A nanobody against a cupin barrel protein

The target is the Cupin 2 conserved barrel domain protein of Desulfocurvibacter africanus. All structures and binding outcomes described here are computed, not measured.

Target sequence: MSESQEKASSRPGPSRKIVVLEDSFRVTEMTLPPGGEVRPHRHTWMTDVFYGLAGELLLKVEGQEAFRLACGASAEVRPGLLHGARNVGADEGRFLLVQHGGRYDFVEPSEDMAE

Starting nanobody: QVQLQESGGGLVQAGGSLRLSCAASGGTFSKYAFAWFRQAPGKAREFAAGIRRSGSSTDYEDSVKGRFTISRDNAKNTMYLQMNSLKPEDTAVYYCAAVKGGGSGQFGEEYEYSYWGKGTQVTVSS

This is the structural model for those sequences.
Amino acid sequence: MSESQEKASSRPGPSRKIVVLEDSFRVTEMTLPPGGEVRPHRHTWMTDVFYGLAGELLLKVEGQEAFRLACGASAEVRPGLLHGARNVGADEGRFLLVQHGGRYDFVEPSEDMAE
Amino acid sequence: QVQLQESGGGLVQAGGSLRLSCAASGGTFSKYAFAWFRQAPGKAREFAAGIRRSGSSTDYEDSVKGRFTISRDNAKNTMYLQMNSLKPEDTAVYYCAAVKGGGSGQFGEEYEYSYWGKGTQVTVSS
Repeated sequence: MSESQEKASSRPGPSRKIVVLEDSFRVTEMTLPPGGEVRPHRHTWMTDVFYGLAGELLLKVEGQEAFRLACGASAEVRPGLLHGARNVGADEGRFLLVQHGGRYDFVEPSEDMAE
Repeated sequence: QVQLQESGGGLVQAGGSLRLSCAASGGTFSKYAFAWFRQAPGKAREFAAGIRRSGSSTDYEDSVKGRFTISRDNAKNTMYLQMNSLKPEDTAVYYCAAVKGGGSGQFGEEYEYSYWGKGTQVTVSS
């Protein structure tokens, strides 16, 4: 079925507004349109802190139950853990992403194995 | 900790060609995506070309498509930018940039890259 359908079409990604950008500390305001997604990935060194601002956002972290990132809610993702986010609502979703504790990277699961 | 060193810049007449090199050390080269950014005098630094880890996925700023080719040689830990049909507006300092993994999909954005070279000057005369 959709044997290749998910490959041929992808959910829209986030847009970003940079608030702070330093070597080991980054703060961005992330916006996800309805149905939007931050694809599953991990950071080798950085800790991510998600702080909900608007919309119905679902945060998925390896080894944990899915988390509703409501306005004012927060969650931490330690380095190495696979995680992603989705906007499961009908309206624009927004969150603040604080990244700290190391150098930025973005490692998808398939990159580690397919290469 | 990855370190990047550009080379191959210089003075060339319009219509000419140059090949830039970016040698990388201190990491596993094949785990990184790379890009070239350039900064013309008095302007912001801007994306020119990028290449993903596998080398099969590349992207180019519109003004250089068809003239510039980015490539990588994992055996030599080096990324290249072949620049053909050069124009005076290509005059800039060219920077090599790198990030571990493939980046979040914002291939042409400076914030996607964690390691930067010191740059190499390219000057294209009329």

Numbering is sequential along each chain, and residues are the binder's unless marked as the target's.

The starting design sits on the target mainly through CDR3. V99 and K100 lie against target D105, while K100 and G102 form backbone hydrogen bonds with target F106. Y111 covers target strand residues R16, I18 and L21, and S114 and Y115 meet target R103. From CDR2, R53 forms a salt bridge with target E111. Each round alters the incumbent, the best design so far.

1. G101A and Q106R replace a glycine that grazes target F106, V107 and E111 and a glutamine that brushes target R16. After these changes, the binder is predicted to hold on far more loosely than the incumbent. No reliable pose emerges. The added methyl may crowd the loop, or the arginine may repel target R16.

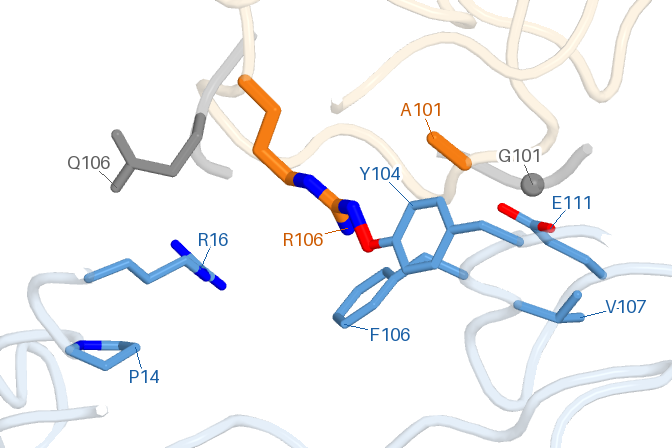
G101A and Q106R, with old side chains gray, new ones orange, and target residues including R16, F106 and V107 blue. In every panel, a dashed line is a polar contact in that particular model; a bond that most other predictions lack is treated as absent in the text.

2. G101T comes with Y111F and S114Q. G101 skims target F106, Y111 covers target I18 and L21, and S114 hydrogen-bonds to target R103 and Y104. Bearing these substitutions, the binder is expected to bind much less strongly. It cannot be placed with confidence, so contacts do not identify the cause.

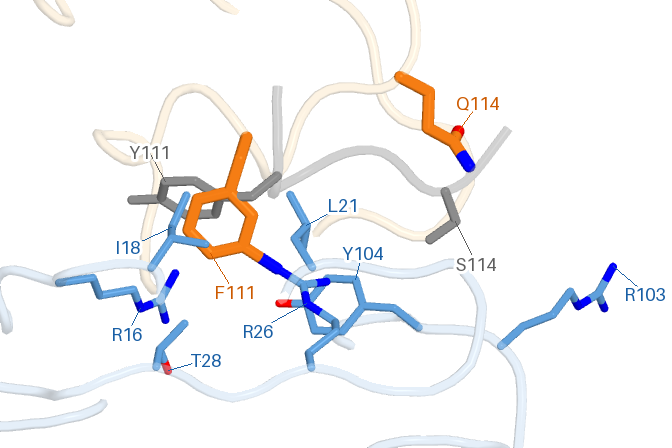
Y111F and S114Q beside target I18, L21, R103 and Y104.

3. G105Q and Y111I alter a glycine just touching target R39 and the tyrosine over target R16, I18 and L21. The predicted effect is stronger binding, and both changes are carried forward. Q105 hydrogen-bonds to the target backbone at R11, E37 and R39. I111 rests against target I18, L21 and R26, keeping its backbone hydrogen bond to the last. Nearby, Q106 gains a bond to the backbone of target P14, and E109 a salt bridge with target R16. The amide plausibly anchors the loop while isoleucine suits the aliphatic patch, though their shares cannot be separated.

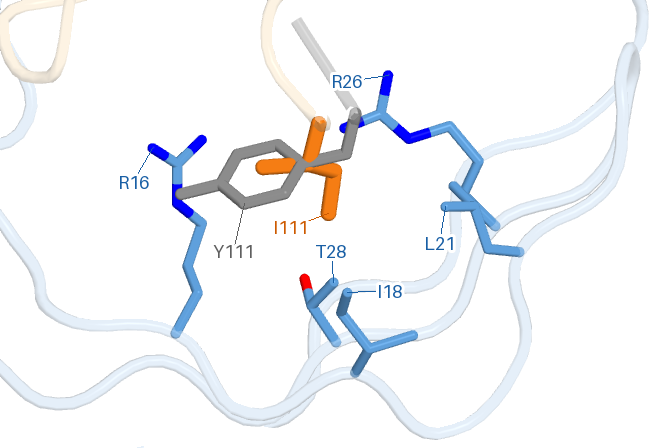
Y111I among target R16, I18, L21 and R26.

4. E109Q, E112W and S114F replace two glutamates paired with target R16 and the serine bonded to target R103 and Y104. The set is predicted to be highly unfavorable for binding, and yields no dependable pose. Removing both charges beside the arginine probably costs attraction, and the new rings may not fit.

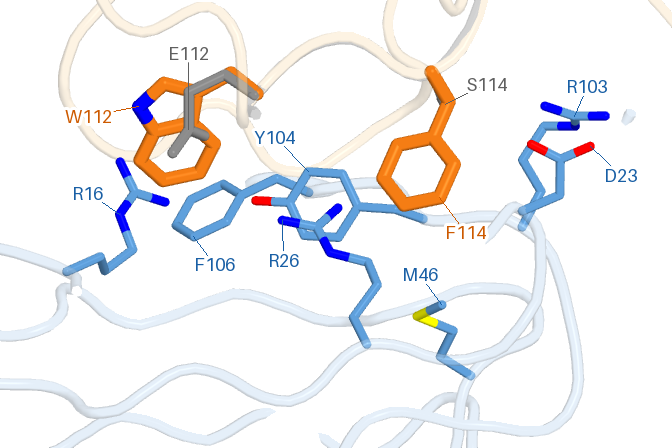
E112W and S114F, laid onto the earlier design's pose, near target R16, R103 and Y104.

5. S104K and S114Q lengthen two serines, the first lying against target F106 and the second against target R103 and Y104. In predicted binding, the pair falls far short of the incumbent. The binder's placement is uncertain, so crowding by the longer side chains is only a conjecture.

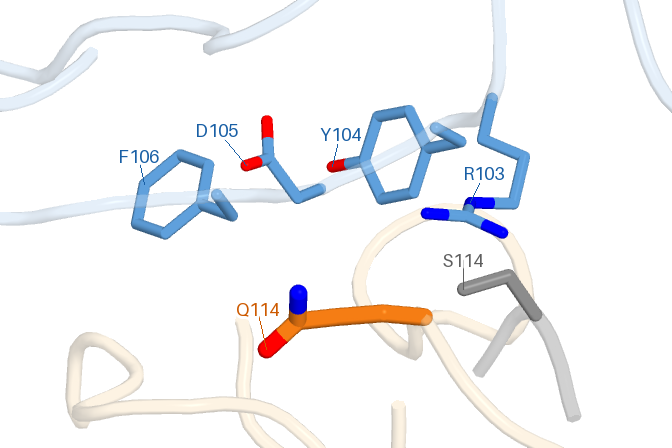
S114Q beside target R103, Y104 and D105.

6. Q106R, E109D and S114T are made together. Q106 touches target P14 and R16, E109 pairs with that arginine, and S114 bonds to target R103 and Y104. After these changes, the modelled hold is far looser than the incumbent's. D109 keeps the salt bridge, R106 no longer rests on target R16, and T114 retains packing without the hydrogen bonds. A new salt bridge from D59 to target K7 does not compensate. Positive charge near target R16 is a suspect, as in round 1.

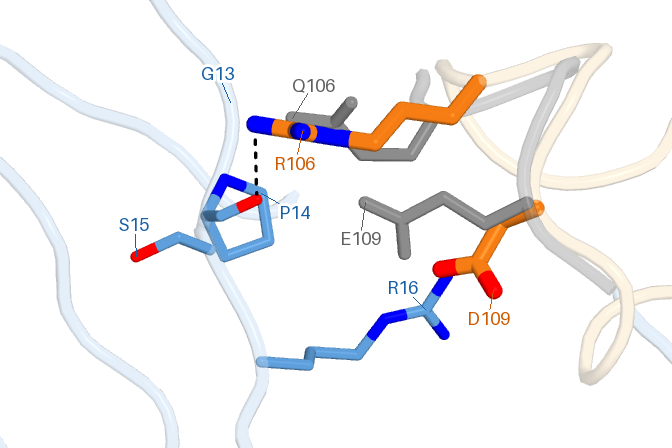
Q106R and E109D near target P14 and R16.

7. V99I and K100Y change neighbors. V99 lies against target Y104 and D105, while K100 touches target W45 and D105 and bonds to target F106, M113 and E115. Bearing both substitutions, the binder is predicted to bind more strongly and becomes the incumbent. I99 keeps the valine's partners. Y100 preserves the packing and the backbone bond to target F106 but gives up the links to target M113 and E115. Fuller nonpolar contact from either change may outweigh that loss.

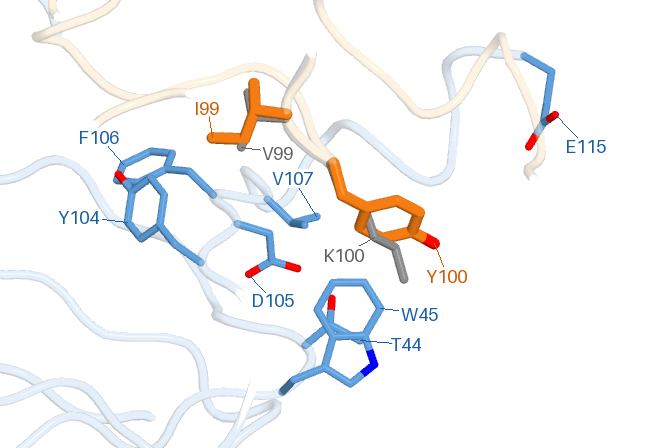
K100Y and V99I with target W45, Y104 and D105.

8. I99V, G108N and S114T alter the isoleucine on target Y104 and D105, a glycine with no lasting target contact, and the serine bonded to target R103 and Y104. Binding is predicted to be neither stronger nor weaker, and the incumbent stays. V99 loses touch with target D105, N108 finds no steady partner, and T114 trades hydrogen bonds for packing. The effects may be small or may cancel.

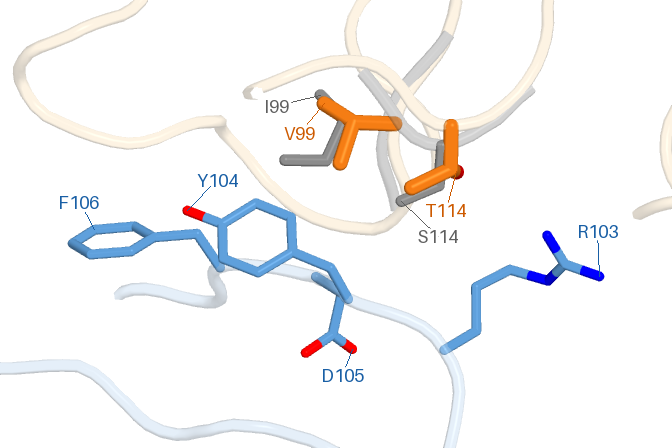
S114T and I99V beside target R103, Y104 and D105.

9. S30R, Y100F and E112L span CDR1 and CDR3. S30 grazes target E115, Y100 meets target W45, D105 and F106, and E112 bonds to target R16 and Y104. The combination is computed to be strongly unfavorable. R30 gains little, F100 contacts target D105 and V107 instead, and L112 only brushes the surface. Positions 100 and 103 lose their backbone bonds to target F106. Losing the carboxylate or the tyrosine hydroxyl may shift the loop out of register.

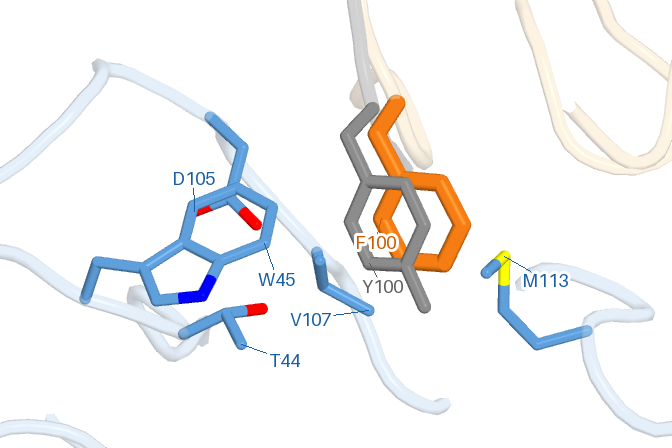
Y100F near target W45, D105 and V107.

10. I99L, G101A and Y115F are combined. I99 rests on target Y104 and D105, G101 skims target F106, and Y115 leans on target R103. The set underperforms the incumbent by a wide predicted margin, with no trustworthy pose. G101A, shared with round 1, is a plausible cause but is not isolated.

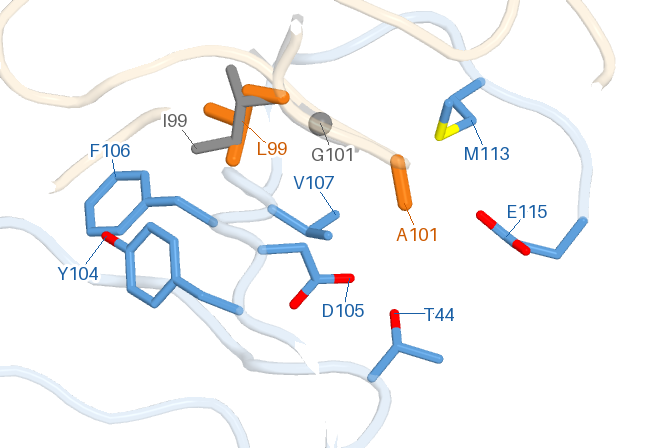
I99L and G101A near target Y104, D105 and F106.

11. G101W and S104M enlarge two residues beside target F106, which the glycine grazes and the serine rests against. After these changes, the binder is expected to hold far more loosely than the incumbent. No clear pose results. This stretch may run too close to the target to accept such bulk.

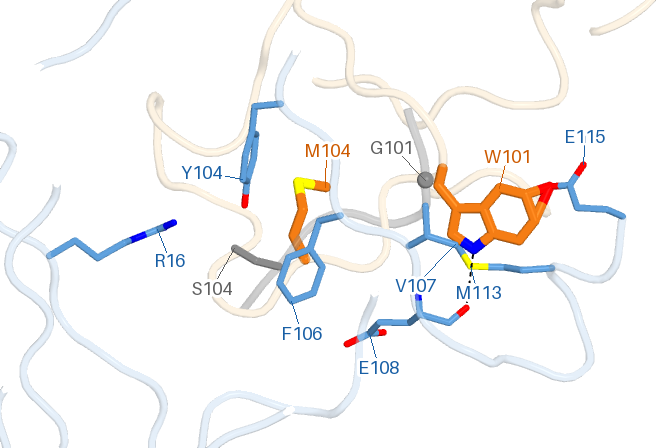
G101W and S104M beside target F106, V107 and E108.

12. Y100D and G101V replace the tyrosine on target W45 and D105 and the glycine near target F106. Bearing them, the binder is predicted to bind much less strongly, and its position is unresolved. Aspartate could repel target D105, while valine could prevent a backbone shape that glycine allows.

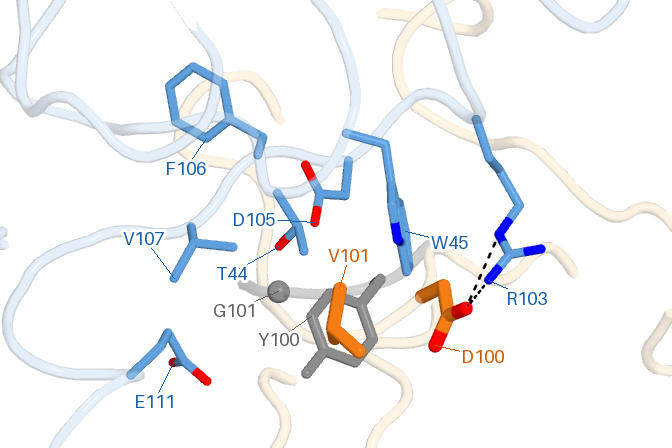
Y100D and G101V with target W45, D105 and F106.

13. Y100R, Y113F and S114T are made together. Y100 lies on target W45 and D105, Y113 has no persistent target partner, and S114 bonds to target R103 and Y104. The expected effect is stronger binding, and all three are kept. R100 retains the packing and backbone pairing, adds salt bridges with target D105 and E115, and hydrogen-bonds to target T44 and the backbone of target M113. F113 makes no steady contact, and T114 lies against target R103 and Y104. Arginine's match to this acidic site is an attractive explanation, though its companions may contribute.

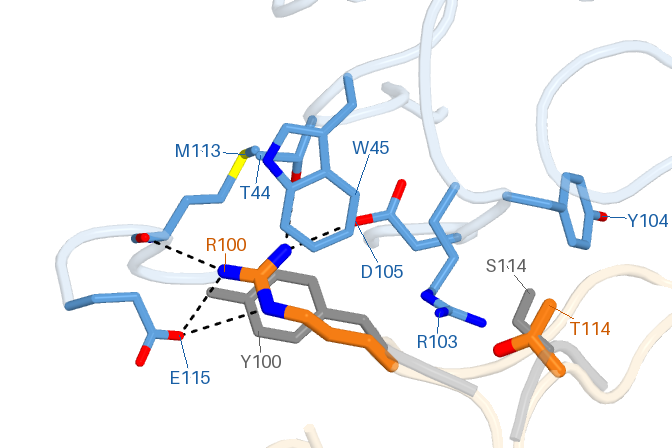
Y100R and S114T among target W45, R103, Y104, D105 and E115.

14. K31W, G102L and Q105N alter residues bonded to the target backbone: K31 at target D112 and A114, G102 at target F106, and Q105 at target E37 and R39. The changes are predicted to be very unfavorable. W31 offers only packing, on target M113 and E115, and N105 loses the glutamine's bonds. L102 keeps its bond to target F106, but neighboring G103 does not. Asparagine is probably too short, and leucine may distort the loop.

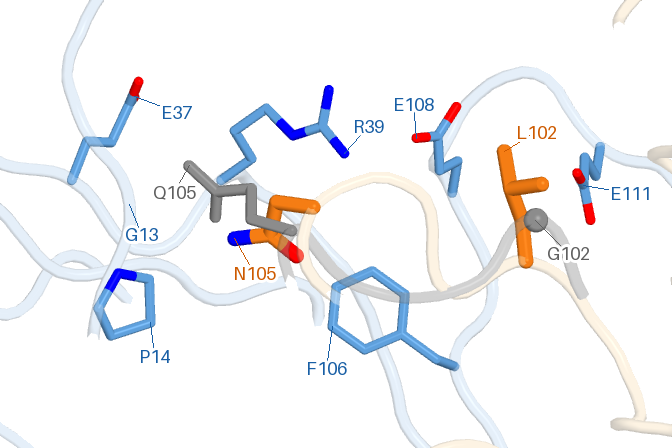
Q105N and G102L near target E37, R39 and F106.

15. G101L and S104T replace the glycine lightly touching target F106 and the serine lying against it. The pair's computed standing is far below the incumbent's. No convincing pose is found, as with every other replacement of G101, which suggests a need for glycine's small size or flexibility.

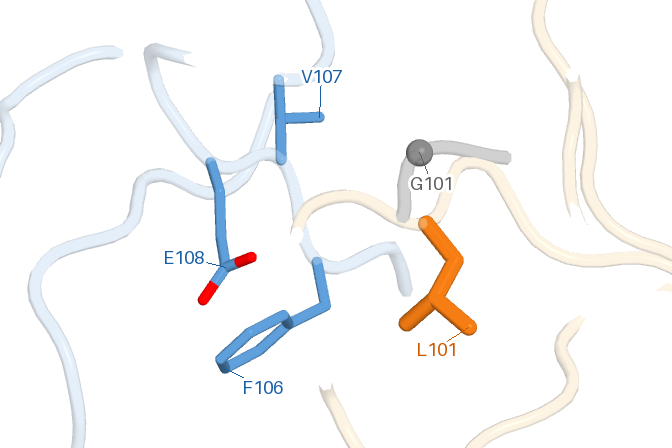
G101L beside target F106, V107 and E108.

The best design overall comes from round 13 and carries V99I, K100R, G105Q, Y111I, Y113F and S114T. It is predicted to bind far better than the start, with a confidently modelled interface.

Final sequence: QVQLQESGGGLVQAGGSLRLSCAASGGTFSKYAFAWFRQAPGKAREFAAGIRRSGSSTDYEDSVKGRFTISRDNAKNTMYLQMNSLKPEDTAVYYCAAIRGGGSQQFGEEIEFTYWGKGTQVTVSS

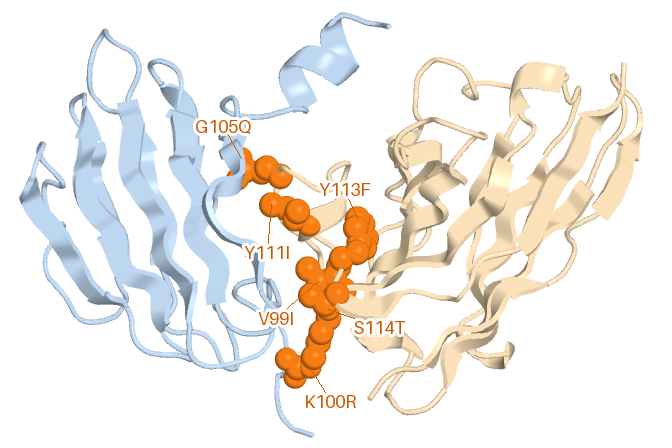
The final complex, with the target pale blue, the binder pale orange, and side chains that differ from the start as orange spheres.

The predictions favor a CDR3 whose backbone pairs with target F106 through positions 100, 102 and 103, with glycines at 101 to 103 and a small serine at 104. Position 100 suits a long side chain that lies on target W45, with arginine also reaching target D105 and E115. Glutamine at 105 spans the gap to the target backbone, and acidic residues at 109 and 112 pair with target R16. Isoleucine suits 99, against target Y104, and 111, against target I18 and L21. Beside target R103, the favored designs have serine or threonine at 114 and tyrosine at 115.

The predictions argue against any side chain at 101, added bulk at 102 or 104, large residues at 114, a shorter amide at 105, arginine at 106, an acid at 100, and removing the acids facing target R16. Each preference is an inference, because every change is tested in combination with others.